The target was a phage N-6-adenine-methyltransferase: MNASLLSSKKMDYCTPQDFFDELNQEFHFTLDAAATSKSAKCPQYYTPETDGIKSPWSIAGGGAVFCNPPYGRKIGKWVRKAYEESRNGTTVVLLIPARTDTAYFHDYIYGCAEIRFVRGRLHFTDEDGNTYDRAPFPSMVVIYNGNKSEKVGVI

The starting design was an 88-residue minibinder: NLDKEELKELIDFFTRIRIKELGLNEISDEQIKEIIEKIQKITLKEVEQDPELYEIMQKAVEKHRNGDPNLHSLRMYVYFYFDELIEQ

Predicted starting complex, target first:
């Protein structure tokens, strides 16, 4: 087992299916930017091996991109990627921790995207759909639709 | 009630596991201790201000006492803050 496989093996914090389904009714996602073959919520998806940060999201075509990125030291890079891809006309919807004190929130989210704060705490799942206990942080949905937005709401 | 010493021990444990998972050989023992202490301090402060987090941590400690390996909420919390701290 080489060390590079540790980062690519398993999505620890997969999106609850019912939460995804509600967003999908509105946005009609065709690409899951940060997934595995087991966790993917869309017909098209990127994995750690194909790397959604380095890959084009325009392959979503006329559909939208869903992105529940890995949470940790690279989350800012994922937010920046979503912002940049939206500037090319791609609709992007992120699910990330509701942290308002980060550089990426101020640089790429506030005033740049619609924000919907999730009421309560999500129960993320493993790749098999088994539900975890409550997440230890609140979540927000960040929506880039190619236009600037100052809209803030609750979901 | 939340056993704060037991919580600190679990934070230490998951931090050290995360270090091994990421293969961070360049971090000294002194730096590891500093990171653990920062996460412990942040956690203890946040549980005082966030009743929902308090309940989550209380449940994690109780699960650990009962031999339940499903500590995903606590692990997620520690990994999130660890990864942020080493990026700085």
């Amino acid at each position: 087992m080489n060390a590079s496989l540790l980062s690519s093996k398993k999505m620890d914090y997969c999106t609850p299916q019912d939460f995804f389904d509600e967003l999908n009714q509105e946005f009609h996602f065709t690409l899951d930017a940060a997934a595995t073959s087991k966790s993917a919520k869309c017909p098209q998806y990127y994995t750690p091996e194909t790397d959604g940060i380095k890959s084009p999201w325009s392959i979503a075509g006329g559909g939208a991109v869903f992105c529940n990125p890995p949470y940790g030291r690279k989350i800012g890079k994922w937010v920046r990627k979503a912002y940049e891809e939206s500037r090319n006309g791609t609709t992007v919807v992120l699910l990330i921790p509701a942290r308002t004190d980060t550089a990426y929130f101020h640089d790429y989210i506030y005033g740049c995207a619609e924000i919907r704060f999730v009421r309560g705490r999500l129960h993320f799942t493993d790749e098999d759909g088994n539900t975890y206990d409550r997440a230890p942080f609140p979540s927000m949905v960040v929506i880039y639709n190619g236009n600037k937005s100052e809209k803030v709401g609750v979901i | 009630n939340l056993d704060k010493e037991e919580l600190k021990e679990l934070i230490d444990f998951f931090t050290r596991i995360r270090i091994k998972e990421l293969g961070l050989n360049e971090i000294s023992d002194e730096q590891i201790k500093e990171i653990i202490e920062k996460i412990q301090k942040i956690t203890l402060k946040e549980v005082e201000q966030d009743p929902e987090l308090y309940e989550i941590m209380q449940k994690a400690v109780e699960k650990h006492r009962n031999g339940d390996p499903n500590l995903h909420s606590l692990r997620m919390y520690v990994y999130f803050y660890f990864d942020e701290l080493i990026e700085q």

The site consisted mostly of target loops. Binder helix 4 lay against a nonpolar patch formed by the target's Y13, Y71, F124, P136 and F137, while acidic binder residues paired with the target's R99, R121 and R134. All structures and binding effects described here were predicted by computation, and none was measured.

## Trial 1: M76F

Binder M76, on helix 4, touched all five residues of the nonpolar patch. Replacing it with phenylalanine made no appreciable difference to predicted complex formation. The ring kept most of those contacts but lost target F124, suggesting an even trade. The starting design remained the baseline, the best design so far.

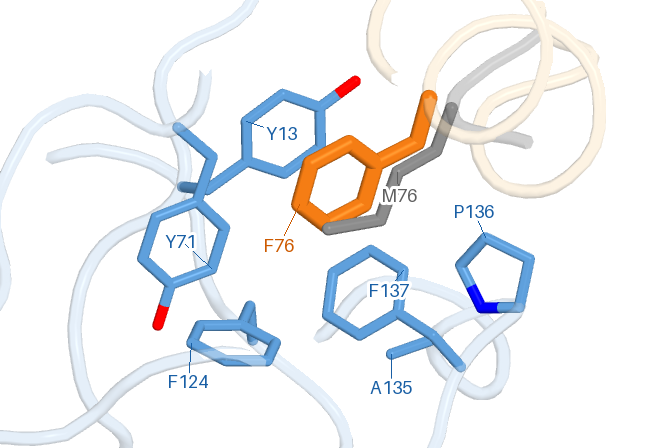
M76F, with the old side chain gray, the new one orange, and target Y13, Y71, F124, P136 and F137 blue. Dashes in these pictures mark polar contacts in a single prediction; the discussion ignores those that don't recur across predictions.

## Trial 2: I56K

Binder I56, on helix 3, rested against target R134. With I56K, the binder was expected to bind far less tightly. No reliable pose emerged, plausibly because lysine replaced nonpolar packing with a positive charge beside arginine.

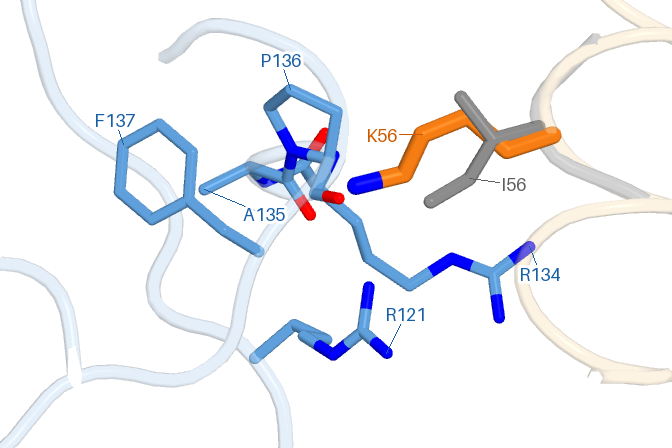
I56K laid onto the earlier pose, near target R121, R134 and P136.

## Trial 3: D12E and Y77L

Binder D12, on helix 1, had no steady target contact, while Y77 on helix 4 touched target P136. In a word, the prediction was better. Binder E12 still had no steady partner, L77 kept the proline contact, and P69, L71 and H72 gained contacts with target S7, L6 and M11, respectively. The smaller leucine may have let the binder settle closer, though neither mutation was tested alone. Both entered the baseline.

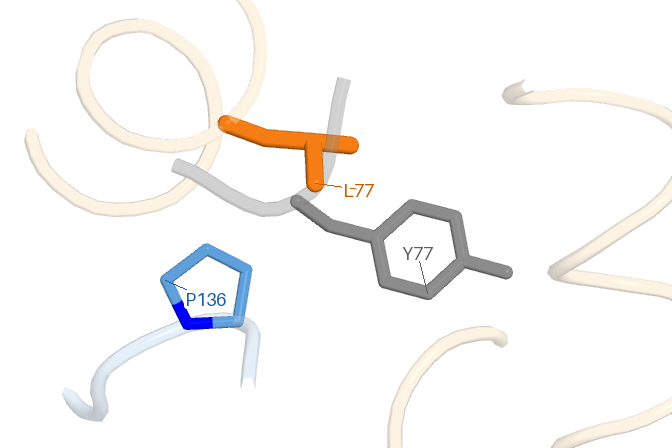
Y77L beside target P136.

## Trial 4: E21Q

Binder E21, on helix 1, grazed target S8. The E21Q variant was predicted to bind more weakly than the baseline. Glutamine packed against S8, but the pose shifted and contacts with target L6 and S7 disappeared. The negative charge may have suited this stretch of target, which includes K9 and K10.

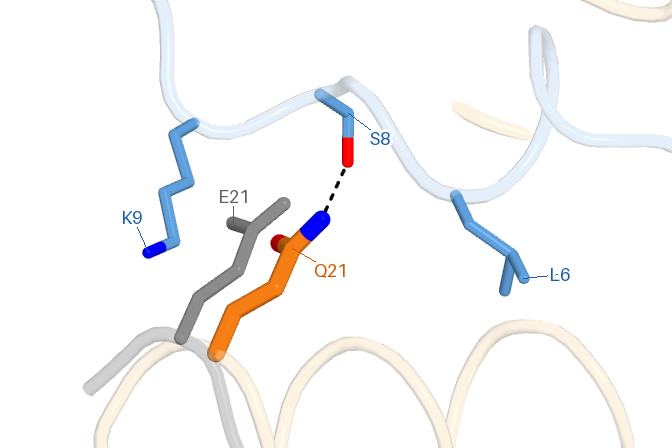
E21Q near target L6, S8 and K9.

## Trial 5: F14Y, S73Q and L77Q

Binder F14 brushed target L6, S73 hydrogen-bonded to the backbone of target R134, and L77 touched target P136. The computed consequence for complex formation was a large loss. The variant found no convincing pose. Glutamine may have been too long at 73 or too polar at 77, but the effects could not be separated.

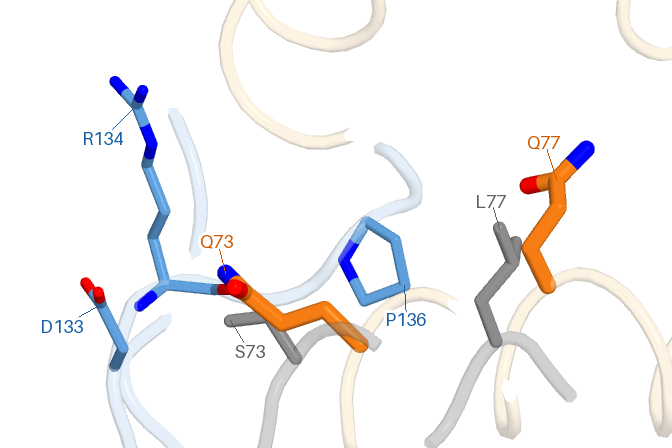
S73Q and L77Q with target D133, R134 and P136.

## Trial 6: M76I, Y79F and E84R

On binder helix 4, M76 covered the nonpolar patch, Y79 grazed target Y13, and E84 formed a salt bridge with target R99. With these mutations, much looser binding was expected. In a shifted pose, I76 reached only target Y13 and P136, F79 had no steady contact, and R84 faced the like charge of target R99. Reduced packing and repulsion probably both contributed.

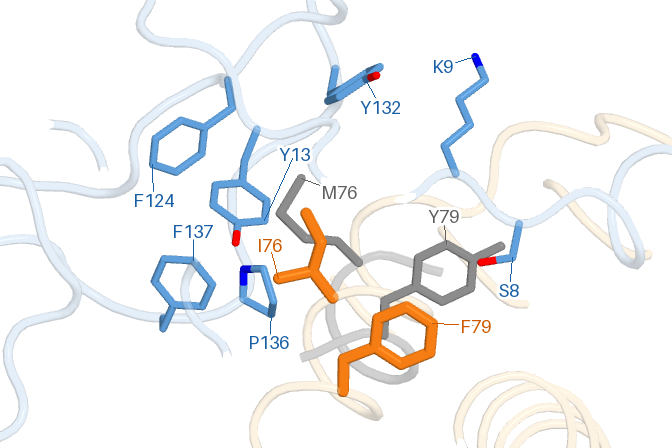
M76I and Y79F with target Y13, F124, P136 and F137.

## Trial 7: A60Q, H64F and M76F

On binder helix 3, A60 had no steady contact and H64 touched target M1, while M76 on helix 4 sat on the nonpolar patch. The one-word forecast was better. Q60 hydrogen-bonded to target D133, F64 spread over target M1, N2, A3 and L6, and F76 reached target Y71, although binder E52 lost its salt bridge to target R134. The added bonding and packing presumably outweighed that loss. All three mutations were carried forward, their individual shares unknown.

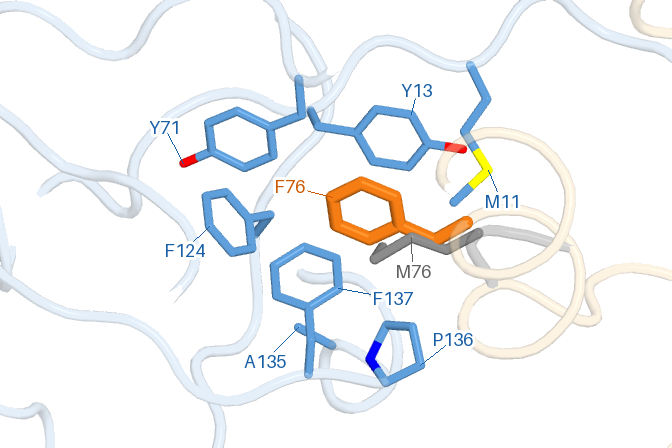
M76F among target Y13, Y71, F124, P136 and F137.

## Trial 8: E21M

Binder E21 lightly touched target S8 through M11. The E21M variant was predicted to show far weaker binding than the baseline. Methionine lay against S8, the pose moved, and helix 1 rearranged its contacts with the target's N-terminus. As with glutamine, removing the charge near two target lysines was a plausible cause.

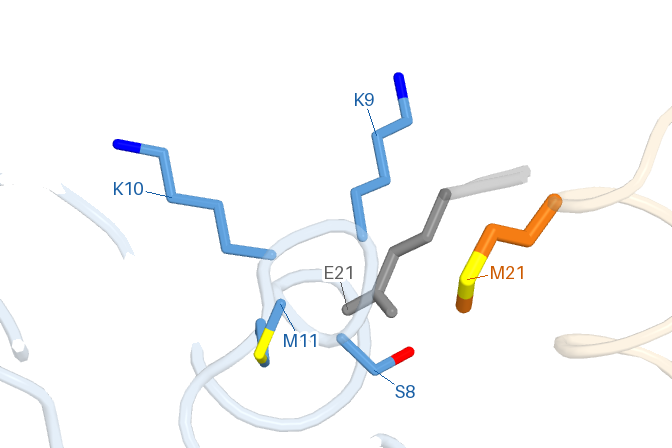
E21M beside target S8, K9, K10 and M11.

## Trial 9: E21V, S73D and F76E

Binder E21 bordered target S8 through M11, S73 bonded to the backbone of target R134, and F76 occupied the nonpolar patch. The modelled effect on complex formation was a heavy loss. No dependable pose remained. Burying a carboxylate among aromatic rings was probably costly, though either other mutation could also have hurt.

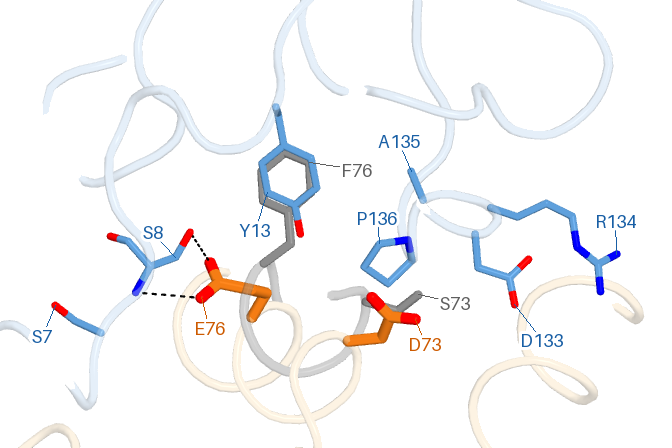
F76E and S73D with target Y13, D133, R134 and P136.

## Trial 10: D83H

Binder D83, late in helix 4, made glancing contact with target G72 and R73. With D83H, the binder was expected to bind more tightly. Histidine itself only brushed target Y71, G72 and R73, so local contacts did not explain the gain. The pose shifted, however: binder R18 and E52 formed salt bridges with target D12 and R134, respectively, and binder R75 hydrogen-bonded to target Y13. The benefit may thus have been indirect. D83H joined the baseline.

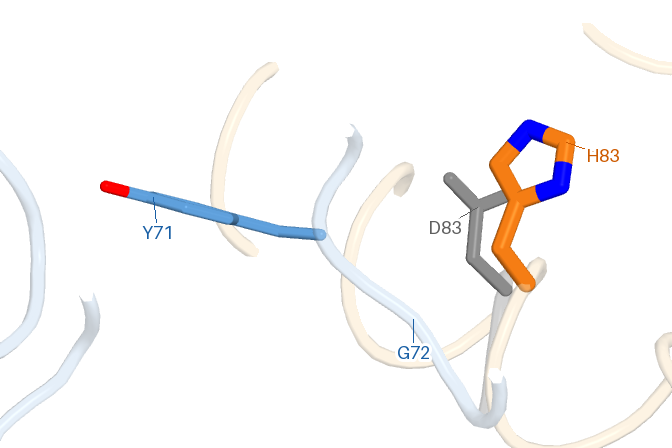
D83H beside target Y71 and G72.

## Trial 11: F76M

Binder F76 spanned the nonpolar patch, and its backbone hydrogen-bonded to target Y13. Summed up in a word, the predicted result of restoring methionine was worse. The pose shifted, and M76 lacked that bond and the contacts with target Y71 and F124. The two residues had tied in trial 1, so the ring's advantage apparently depended on the surrounding mutations.

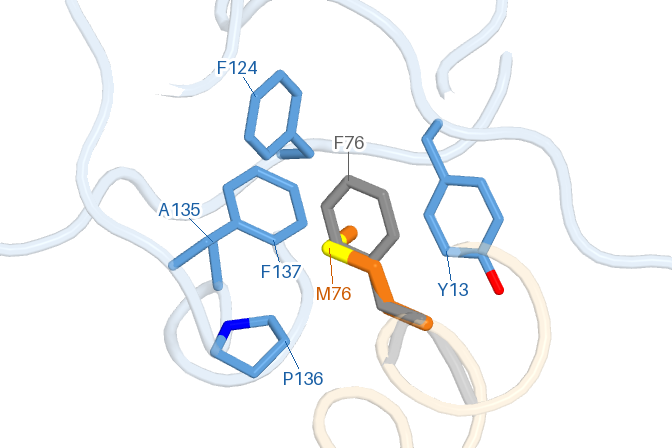
F76M, with the old binder laid onto the new pose, near target Y13, F124, P136 and F137.

## Trial 12: R18K

Binder R18, on helix 1, formed a salt bridge with target D12. The R18K variant was predicted to bind more weakly than the baseline. Lysine found no steady partner, and the shifted pose cost binder R75 its hydrogen bonds to target Y13 and Y132. Charge alone seemed insufficient without arginine's reach and forked tip.

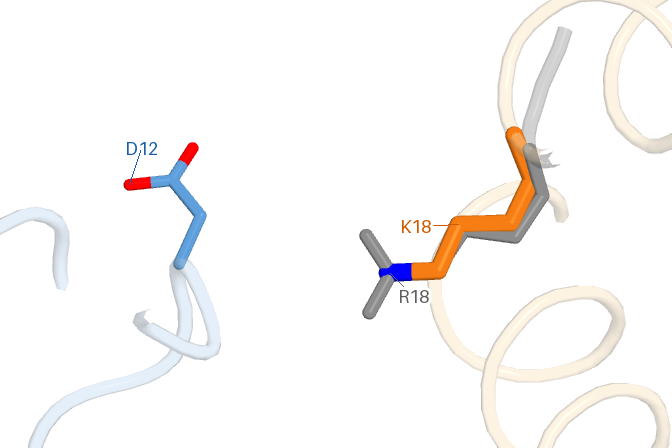
R18K with target D12.

## Trial 13: R18Y, F76Y and F80L

Binder R18 paired with target D12, F76 covered the nonpolar patch, and F80 leaned on target Y71, G72 and R99. The predicted consequence was a large loss in binding. In the altered pose, Y18 merely grazed target K9, Y76 lost target F124, A135 and P136, and L80 touched target Y71 and F137. The missing salt bridge and disturbed packing were both likely contributors.

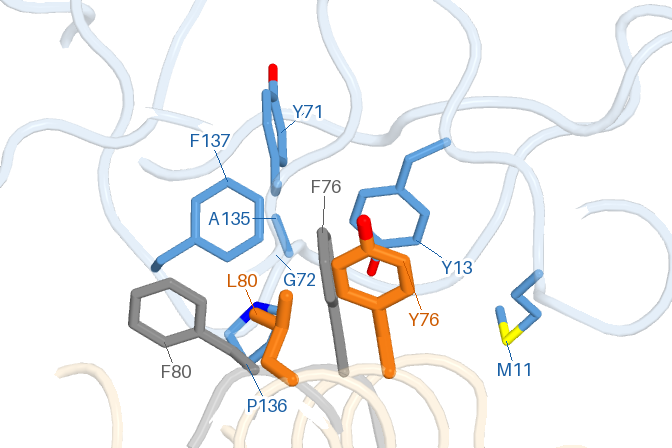
F76Y and F80L among target Y13, Y71, G72, P136 and F137.

## Trial 14: E55A and H72Y

Binder E55, on helix 3, formed a salt bridge with target R134, and H72 on helix 4 touched target Y132. With both mutations, the binder was expected to hold less tightly. Y72 added contacts with target M11 and D133, but A55 had no steady partner, and the shifted pose lost salt bridges to target D12 and R121. The extra packing apparently could not repay the lost charge pairs.

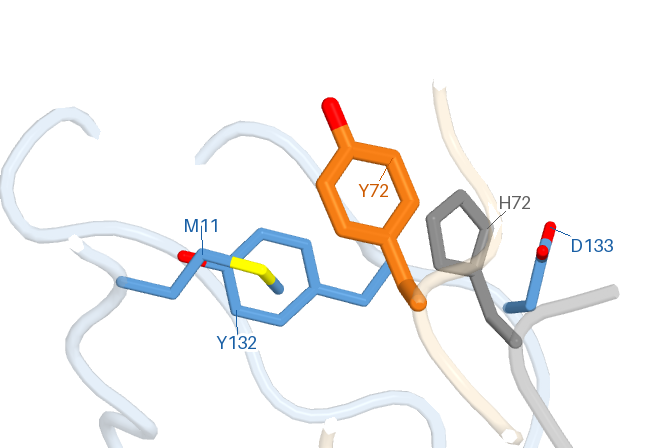
H72Y beside target M11, Y132 and D133.

## Trial 15: H83E and E84R

Binder H83 skimmed target Y71 through R73, while E84 contacted target G72 and R73 and paired with target R99. In brief, the prediction was far worse. E83 hydrogen-bonded to the backbone of target R73, but R84 pressed against target R99 and the pose moved. Repulsion between the arginines was the likeliest explanation, though it was not isolated.

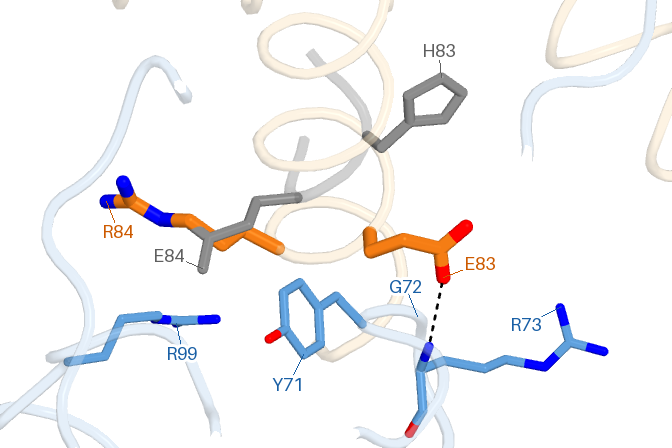
H83E and E84R with target Y71, G72, R73 and R99.

## Trial 16: D50N and E84K

Binder D50, in the loop before helix 3, formed a salt bridge with target R121, as E84 did with target R99. This variant was predicted to bind much more weakly than the baseline. It could not be placed reliably, perhaps because neutralizing one acid and reversing the other removed two anchors at once.

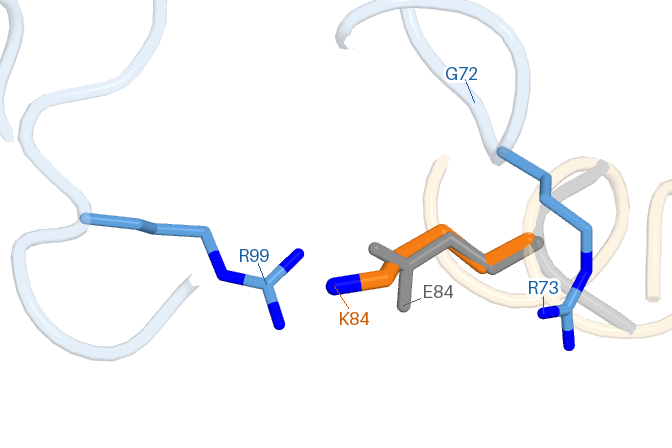
E84K laid onto the earlier pose, near target G72, R73 and R99.

## Trial 17: H72A, F80Y and H83D

Binder H72 touched target Y132, F80 lay against target Y71, G72 and R99, and H83 brushed target Y71 through R73. The computed effect on complex formation was a steep loss. A72 and D83 kept similar contacts, while Y80 touched target Y71 and hydrogen-bonded to target R99. These local changes explained little, but the pose shifted and bonds to target D12, Y13 and Y132 broke, possibly undoing the benefit of trial 10.

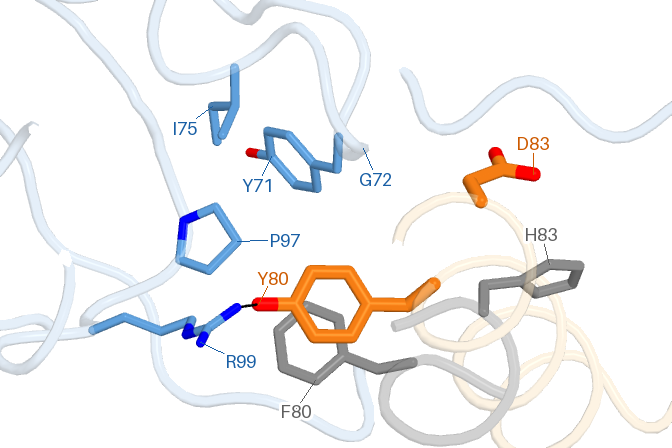
F80Y and H83D near target Y71, G72, P97 and R99.

## What the target wanted

The best design came from trial 10 and carried D12E, A60Q, H64F, M76F, Y77L and D83H. It was predicted to bind far better than the start, with a confidently modelled interface.

Its sequence was: NLDKEELKELIEFFTRIRIKELGLNEISDEQIKEIIEKIQKITLKEVEQDPELYEIMQKQVEKFRNGDPNLHSLRFLVYFYFHELIEQ

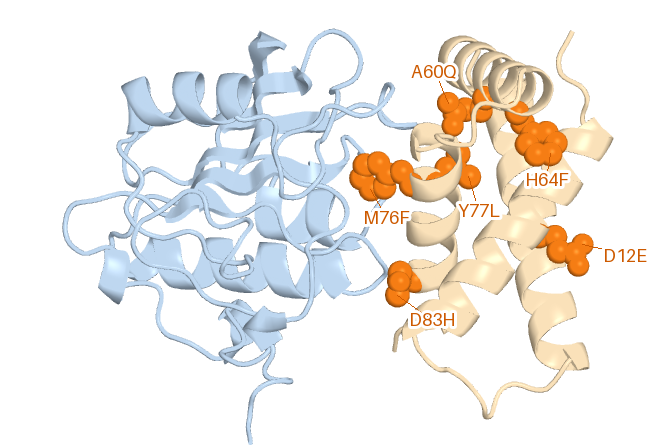
The final complex, with the target pale blue, the binder pale orange, and mutated side chains as orange spheres.

The predictions favored a nonpolar center on binder helix 4: phenylalanine at 76 on the target's aromatic patch, leucine at 77 against target P136, and phenylalanine at 80 against target Y71. On helix 3, nonpolar I56 suited target R134.

Around that center, they favored binder acids at 50, 52, 55 and 84 facing target R121, R134 and R99, glutamate at 21 near the target's N-terminal lysines, and arginine at 18 reaching target D12. Binder Q60, S73 and R75 supplied hydrogen bonds, and histidine at 83 appeared to help through the overall pose.

The predictions disfavored lysine at binder position 18 or 56 and loss of the charge at 21. Positive charge at 84, larger or charged replacements for S73, and polar residues at 76 or 77 also accompanied large predicted losses, although these were seen only alongside other mutations.